# Reading a nanobody interface, mutation by mutation

The starting design is a 126-residue nanobody set against a largely helical surface of its target, a 3-hydroxyacyl-CoA dehydrogenase C-terminal domain-containing protein.

Target sequence: MLPEFGVHPFEARKECTGFIFNRIWAAIKRESLAVVAEGVARPEDVDGMFKSNLGVPAGPFQMMDAVGLDVVLDIENHYADEFPHLPRHVRELLQSYVDAGKLGVKSGEGFYSYRSGA

Starting nanobody: EVQLVESGGGVVQPGGSLRLSCAASGFTLSDYYMYWYRQAAGIERELIASITKSGSTNYVDSVKGRFTISRDNSENTMYLQMNSLRAEDTGLYYCAKLNGDNEWEIFRKGIVPLVWGQGTLVTVSS

The two are predicted to dock like this:
Amino acid sequence: MLPEFGVHPFEARKECTGFIFNRIWAAIKRESLAVVAEGVARPEDVDGMFKSNLGVPAGPFQMMDAVGLDVVLDIENHYADEFPHLPRHVRELLQSYVDAGKLGVKSGEGFYSYRSGA
Amino acid sequence: EVQLVESGGGVVQPGGSLRLSCAASGFTLSDYYMYWYRQAAGIERELIASITKSGSTNYVDSVKGRFTISRDNSENTMYLQMNSLRAEDTGLYYCAKLNGDNEWEIFRKGIVPLVWGQGTLVTVSS
């Protein structure tokens, strides 16, 4: 074992750190979307399990609605260009929401409704 | 520094056409998710059209087939071509830029961070 050379200090650049997390997060979103697209659970069920089991303040569907489903779909299409074997039903689910004008918070509706009683 | 300036609004008869422009400065327009919203008197702004970084476009049903969003990256300008205008299209039209696309930062702030122009008025009347 080479103790001096085998150590990888935490000095990741801001852009590099963001890239690594975004890739992992994209995979979490993809699997969350797959659960819903396959009829296993509803968006609120998945988000509830994330909050309960991981102790986070919000789940993946709340976060996708916050950024916008147009953004999520654009990112997923980019990954599909790089990794052609990724499942299509995830992008198809996202596309159906986007085609219906359901972009999330910014449009007033996504996986959830954001219309206030105004 | 970051600015969006809408232009091209005016008075037009039903069935007419207008082309709105959104000139961007302080950033490269094609690096961001861009939107058109409209606001009729006494109503909240509504999203009507969007264009992604990759150039994919989407529209709400009320304008689908009549309005076309586009961009010219060499002029750093986004457009909204509005055809077959109706009285219900009357309102103040805004372009908007999504300020940041990092999902975690947007979520932590608790609001969608849109940057807005000042708007351009479209009046459809006979």
């Amino acid at each position: 074992m080479l103790p001096e050379f085998g150590v990888h200090p935490f000095e990741a650049r801001k852009e590099c750190t963001g890239f690594i997390f975004n890739r992992i997060w994209a995979a979490i979103k993809r699997e969350s979307l797959a659960v819903v697209a396959e009829g296993v659970a509803r968006p609120e069920d998945v988000d509830g399990m994330f909050k309960s089991n991981l102790g986070v303040p919000a789940g993946p569907f709340q976060m996708m609605d916050a950024v916008g489903l147009d953004v999520v779909l654009d990112i997923e299409n980019h990954y599909a260009d790089e990794f052609p074997h990724l499942p299509r039903h995830v992008r198809e689910l996202l596309q159906s929401y986007v085609d219906a004008g359901k972009l999330g918070v910014k449009s007033g509706e996504g996986f959830y409704s954001y219309r206030s009683g105004a | 520094e970051v600015q969006l300036v809408e232009s091209g609004g005016g008075v037009v008869q039903p069935g007419g056409s207008l082309r709105l422009s959104c000139a961007a400065s302080g950033f490269t327009l094609s690096d961001y998710y861009m939107y058109w919203y409209r606001q009729a008197a006494g109503i909240e702004r509504e999203l009507i059209a969007s264009i992604t970084k990759s150039g994919s476009t989407n529209y709400v049903d009320s304008v689908k087939g009549r309005f076309t969003i586009s961009r010219d990256n060499s002029e750093n300008t986004m457009y909204l071509q509005m055809n077959s205008l109706r009285a219900e299209d009357t309102g103040l039209y805004y372009c908007a830029k999504l300020n940041g696309d990092n999902e975690w930062e947007i979520f932590r702030k608790g609001i969608v961070p849109l940057v807005w122009g000042q708007g351009t008025l479209v009046t459809v009347s006979s």

Residues are numbered sequentially along each chain, not by an antibody scheme. The nanobody's third binding loop, CDR3, covers a hydrophobic patch around target Phe21, Trp25, Met63 and Val67. CDR1 and CDR2 supply hydrogen bonds to target Asp70 and Asp74, while the framework rests near target Leu103 and Lys106. Every structure and binding effect here is a computed estimate, presumably reasonable but never measured.

Each trial mutates the parent, meaning the best design so far.

## Trial 1: threonine 52 to isoleucine, glutamate 103 to aspartate

Binder Thr52 grazes target Asp70 and Asp74, while binder Glu103 hydrogen-bonds to target Trp25 and forms a salt bridge with Lys29. Would you expect these mutations to loosen the nanobody's hold?

Result: Yes, the predicted hold loosens greatly, and no reliable pose emerges. Aspartate may be too short to reach glutamate's partners, or isoleucine too oily for its acidic neighbours.

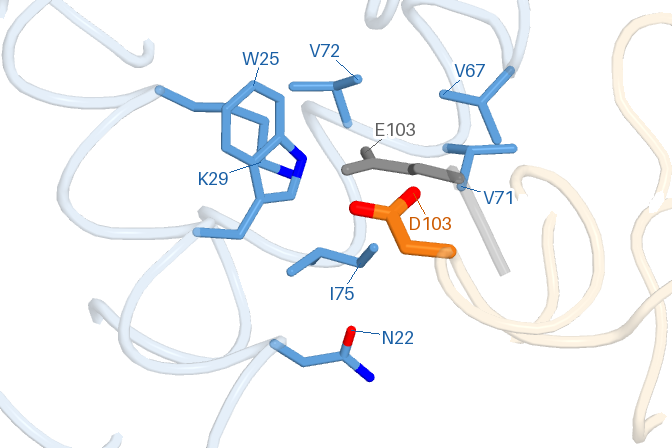
Glutamate 103 to aspartate near target Trp25 and Lys29, with the old side chain gray, the new one orange and target residues blue. Here and below, any dashes link polar atoms that lie close in one sampled model; a bond that most other predictions lack is treated as absent in the text.

## Trial 2: threonine 52 to aspartate, asparagine 58 to glutamine

Binder Thr52 borders the two target aspartates, and binder Asn58 rests against target Val98. Does this pair hurt or help binding?

Result: It hurts predicted binding badly. The nanobody cannot be placed with confidence. Repulsion between aspartates is plausible, though the longer glutamine could also contribute.

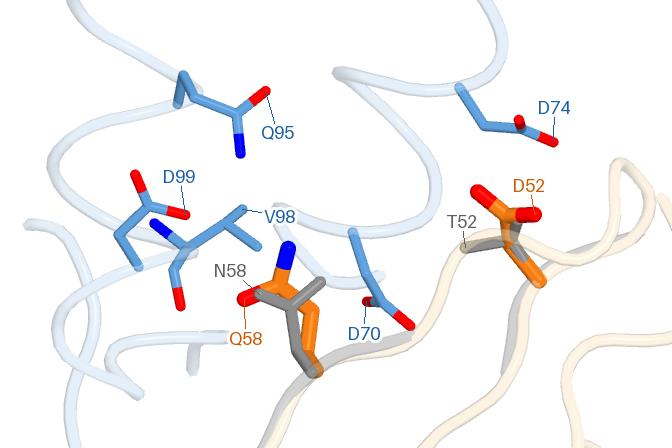
Threonine 52 to aspartate and asparagine 58 to glutamine, overlaid on the parent's pose near target Asp70, Asp74 and Val98.

## Trial 3: tyrosine 33 to leucine

Binder Tyr33, in CDR1, lies against target Val71 and Asp74, hydrogen-bonding to the latter. Is leucine expected to increase affinity?

Result: No; a large decrease is expected, and the pose becomes uncertain. Leucine lacks both the flat ring and the hydroxyl, so it probably cannot serve this half-oily, half-charged spot.

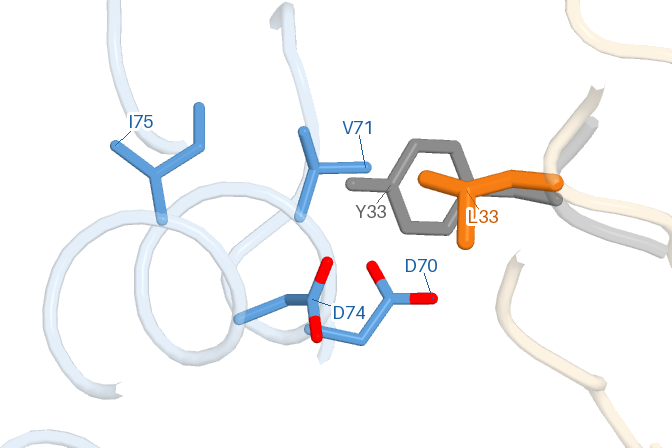
Tyrosine 33 to leucine beside target Val71 and Asp74.

## Trial 4: lysine 53 to arginine, serine 54 to asparagine

In CDR2, binder Lys53 brushes target Asp74, and binder Ser54 hydrogen-bonds to it. What happens to binding if both mutations go in?

Result: Predicted binding decreases sharply. Charge and polarity are preserved, so shape may be the difficulty, but there is no dependable structure to check.

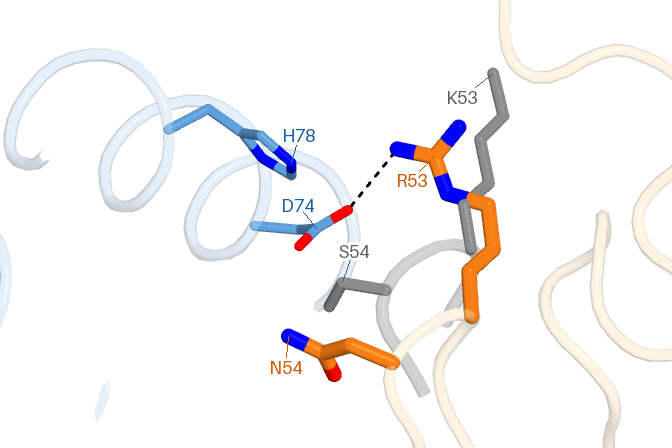
Lysine 53 to arginine and serine 54 to asparagine near target Asp74 and His78.

## Trial 5: phenylalanine 107 to tyrosine

Binder Phe107, in CDR3, sits against target Ala58 and Met63. Would you expect an added hydroxyl to loosen the hold?

Result: No, the modelled hold tightens, and this design becomes the parent. Tyr107 contacts target Phe21, Trp25, Met63 and Val67, with hydrogen bonds to Trp25 and the Met63 backbone. Binder Trp104 shifts from target Trp25 and Met63 toward Thr17 and Gly18. The gain may come from keeping an aromatic ring while reaching polar groups within the hydrophobic patch.

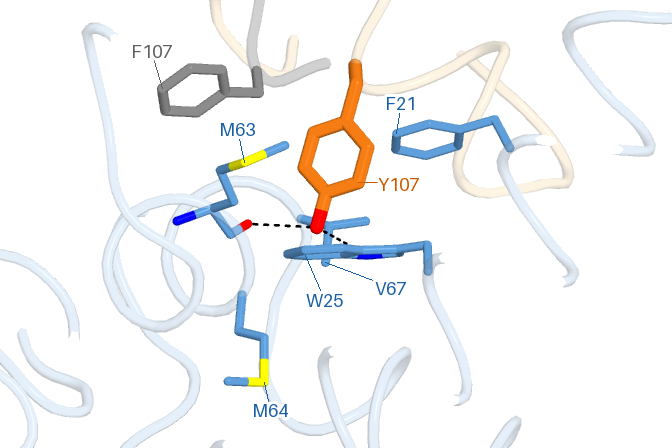
Phenylalanine 107 to tyrosine, shown in the new pose among target Phe21, Trp25, Met63 and Val67.

## Trial 6: threonine 52 to tyrosine, glutamate 103 to tyrosine

Binder Thr52 now hydrogen-bonds to target Asp74. Binder Glu103 keeps its links to target Trp25 and Lys29 and also touches Ile75. Do two tyrosines hurt or help?

Result: They hurt predicted binding severely, leaving no trustworthy pose. Position 103 loses the charge needed for a salt bridge, and a ring at 52 may crowd the interface.

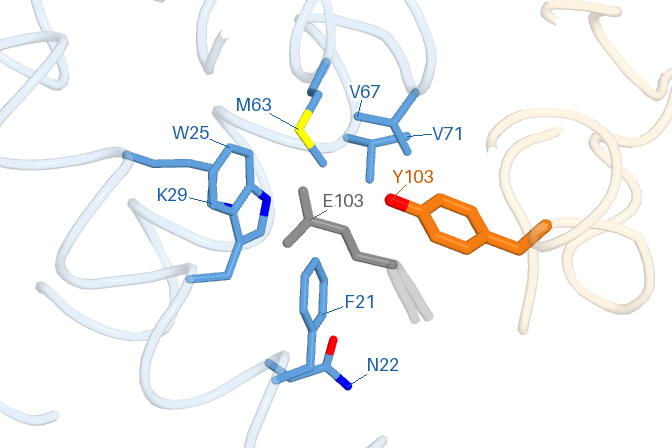
Glutamate 103 to tyrosine, overlaid on the parent's pose near target Trp25 and Lys29.

## Trial 7: tryptophan 104 to leucine

Binder Trp104 leans on target Thr17, Gly18 and Phe21, and its backbone hydrogen-bonds to target Asn22. Is leucine expected to raise affinity?

Result: No; a steep drop is expected, with no settled placement. Leucine is still hydrophobic but probably covers too little surface to replace the double ring.

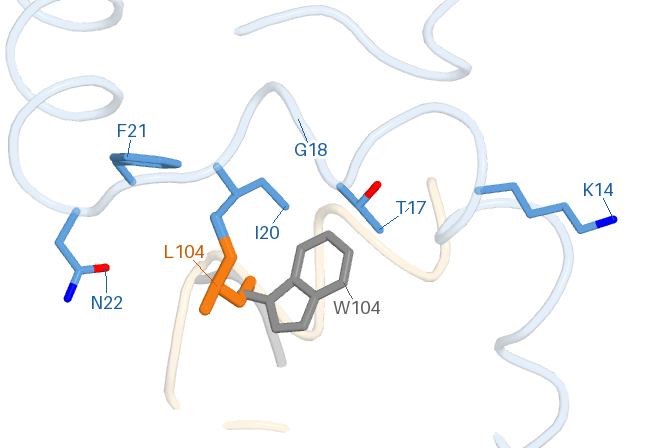
Tryptophan 104 to leucine beside target Thr17, Gly18, Phe21 and Asn22.

## Trial 8: tyrosine 35 to arginine, leucine 98 to isoleucine

Binder Tyr35 hydrogen-bonds to both target Asp70 and Lys106, while binder Leu98 only skims target Val67, Val71 and Lys106. Suppose both are replaced: what happens to binding?

Result: Computed binding falls a long way, and the pose is unresolved. Arginine might suit target Asp70 yet repel Lys106, although the isoleucine's share cannot be separated out.

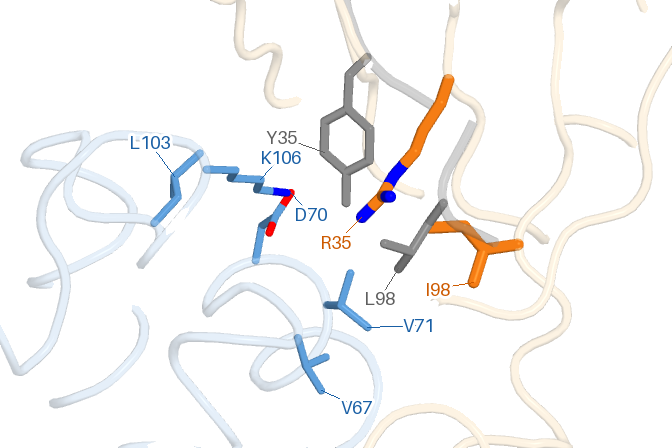
Tyrosine 35 to arginine and leucine 98 to isoleucine near target Asp70, Val71 and Lys106.

## Trial 9: tyrosine 33 to valine, tryptophan 104 to isoleucine

Binder Tyr33 covers target Val71 and Asp74, and binder Trp104 covers target Thr17, Gly18 and Phe21. Would you expect smaller, branched side chains to loosen the hold?

Result: Yes, the predicted hold is far looser, without a convincing pose. Losing either ring was already costly in trials 3 and 7, so both mutations probably contribute.

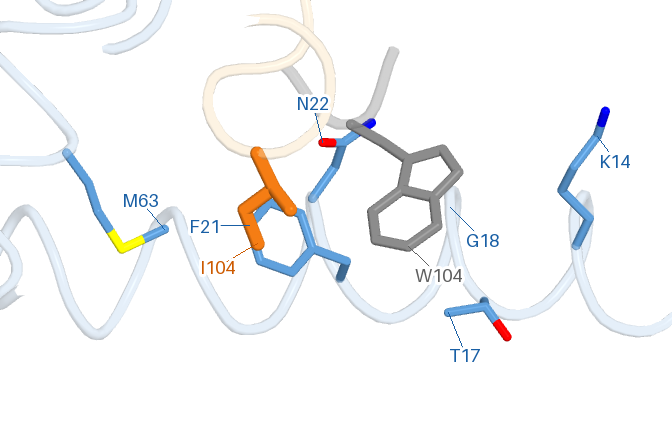
Tryptophan 104 to isoleucine, overlaid on the parent's pose near target Thr17, Gly18 and Phe21.

## Trial 10: tyrosine 35 to glutamine, tyrosine 107 to phenylalanine

Binder Tyr35 bridges target Asp70 and Lys106, while binder Tyr107 hydrogen-bonds to target Trp25 and the Met63 backbone. Does replacing them hurt or help?

Result: It hurts modelled binding greatly, and the placement becomes unreliable. Phenylalanine undoes trial 5, but the starting design had a defined pose with it, which suggests glutamine adds damage of its own.

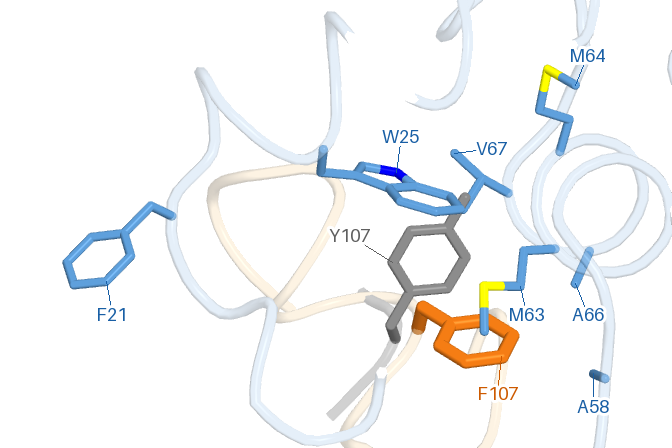
Tyrosine 107 to phenylalanine near target Trp25, Ala58 and Met63.

## Trial 11: asparagine 58 to serine, glycine 100 to threonine

Binder Asn58 touches target Val98 and hydrogen-bonds to its backbone. Binder Gly100, in CDR3, has no consistent target contact. Is this pair expected to increase affinity?

Result: Yes, an increase is expected, and both mutations join Tyr107 in the parent. Ser58 only brushes target Val98 and Leu103, and Thr100 makes no lasting contact, so their own contacts do not explain the gain.

CDR3 does rearrange. Binder Trp104 returns to target Trp25 and Met63, and binder Glu103 to target Val67. Binder Tyr107 now lies against target Ala58 and Met63 without its hydrogen bonds. Threonine, less flexible than glycine, might steady the loop, but neither mutation is tested alone.

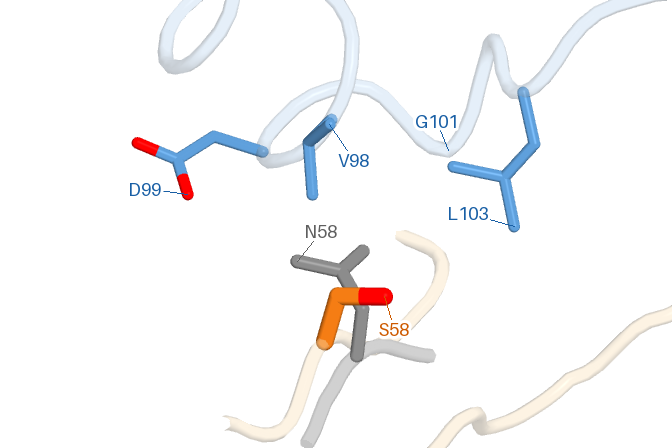
Asparagine 58 to serine beside target Val98 and Leu103.

## Trial 12: tryptophan 104 to leucine

In this parent, binder Trp104 spans target Phe21, Trp25 and Met63. What happens to binding when leucine is introduced in this setting?

Result: Predicted binding decreases. Leu104 reaches only target Phe21. Binder Tyr107 leaves target Ala58 and regains its hydrogen bond to Trp25, apparently too little to offset the lost coverage.

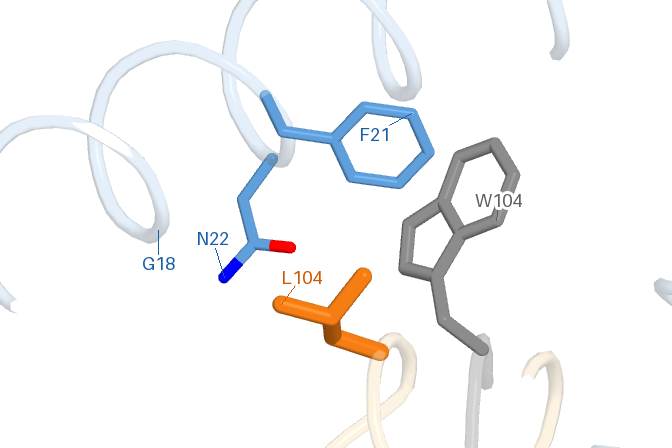
Tryptophan 104 to leucine, shown in the new pose near target Gly18, Phe21 and Asn22.

## Trial 13: serine 54 to arginine

Binder Ser54 hydrogen-bonds to target Asp74. Would you expect a long, positively charged side chain here to loosen the hold?

Result: Yes, the computed hold loosens. Arg54 touches target Asp74 and Asn77 and forms a salt bridge with Asp81, but the original hydrogen bond is gone. The new bridge may not repay that loss plus the cost of immobilizing arginine.

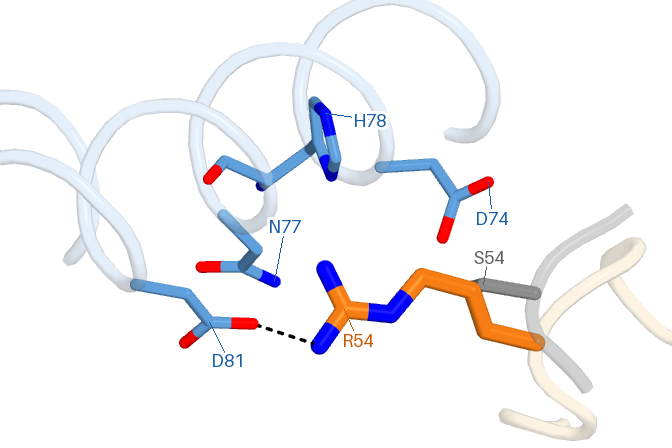
Serine 54 to arginine near target Asp74, Asn77 and Asp81.

## Trial 14: tryptophan 104 to leucine, valine 112 to aspartate

Binder Trp104 lies across target Phe21, Trp25 and Met63, and binder Val112, further along CDR3, meets target Val105. Do these mutations hurt or help?

Result: They hurt predicted binding. Leu104 retains only target Met63, and Asp112 finds no stable partner. Among other shifts, target Asp74 gains a salt bridge with binder Lys53 but loses its hydrogen bond to binder Ser54. Reduced hydrophobic contact is the likely cause, though leucine alone is also unfavorable, leaving aspartate's role unclear.

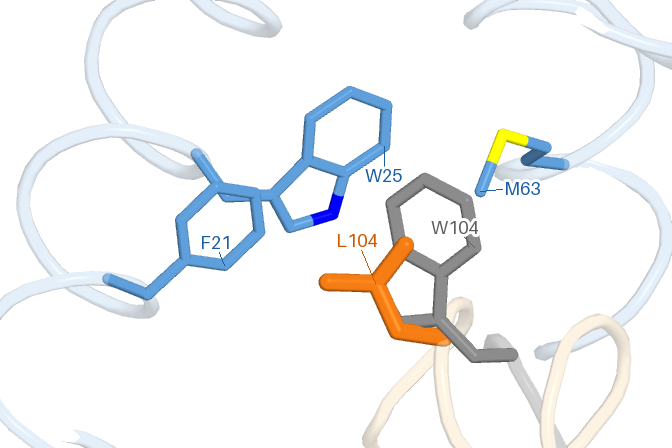
Tryptophan 104 to leucine among target Phe21, Trp25 and Met63.

## Trial 15: serine 50 to arginine

Binder Ser50, in CDR2, makes glancing contact with target Asp70 and Leu103. Is arginine expected to increase affinity?

Result: No; a large decrease is expected. Arg50 forms a salt bridge with target Asp74, but the nanobody sits differently, suggesting that the original arrangement has no room for it.

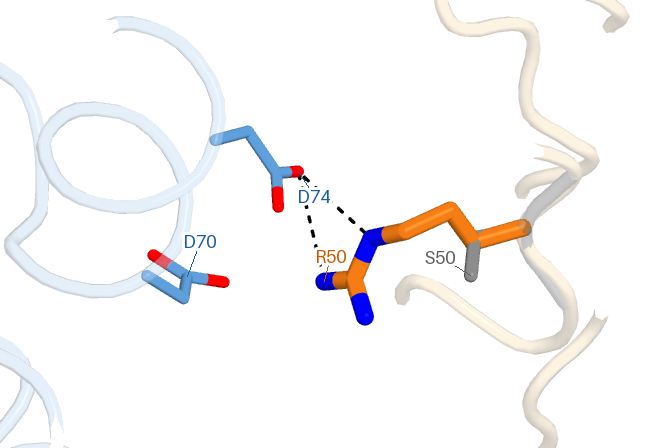
Serine 50 to arginine, shown in the new pose near target Asp70 and Asp74.

## The final design

The best design comes from trial 11 and carries asparagine 58 to serine, glycine 100 to threonine and phenylalanine 107 to tyrosine. It is predicted to bind far better than the start, with moderate confidence in the modelled interface.

Final nanobody: EVQLVESGGGVVQPGGSLRLSCAASGFTLSDYYMYWYRQAAGIERELIASITKSGSTSYVDSVKGRFTISRDNSENTMYLQMNSLRAEDTGLYYCAKLNTDNEWEIYRKGIVPLVWGQGTLVTVSS

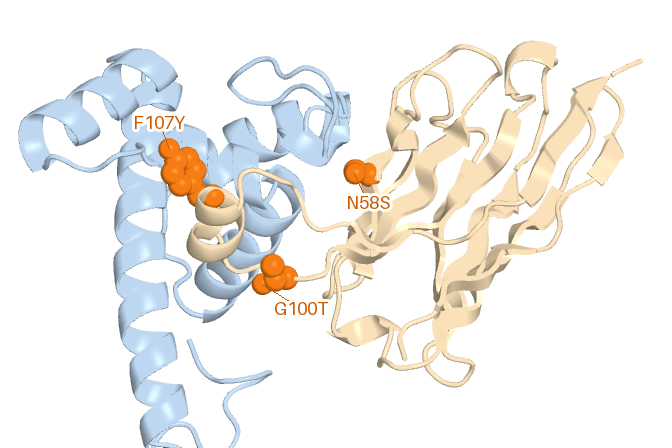
The final complex, with the target pale blue, the binder pale orange and side chains that differ from the start as orange spheres.

## What this target wants from a binder

Over the target's hydrophobic patch, the predictions favor broad aromatic side chains: tryptophan at binder position 104 and tyrosine at 107. Beside them, binder Glu103 has the charge and reach to meet target Lys29 and Trp25, although it is never mutated alone.

Around target Asp70, Asp74 and Lys106, they favor neutral hydrogen-bonding groups: tyrosines at binder positions 33 and 35, and small hydroxyl-bearing residues at 50, 52 and 54. Single mutations support this at 33, 50 and 54. Binder Ser58 and Thr100 are favored as a pair.

The predictions argue against trading interface rings for smaller aliphatic side chains, and against arginine at binder position 50 or 54, where modelled binding weakens despite a new salt bridge.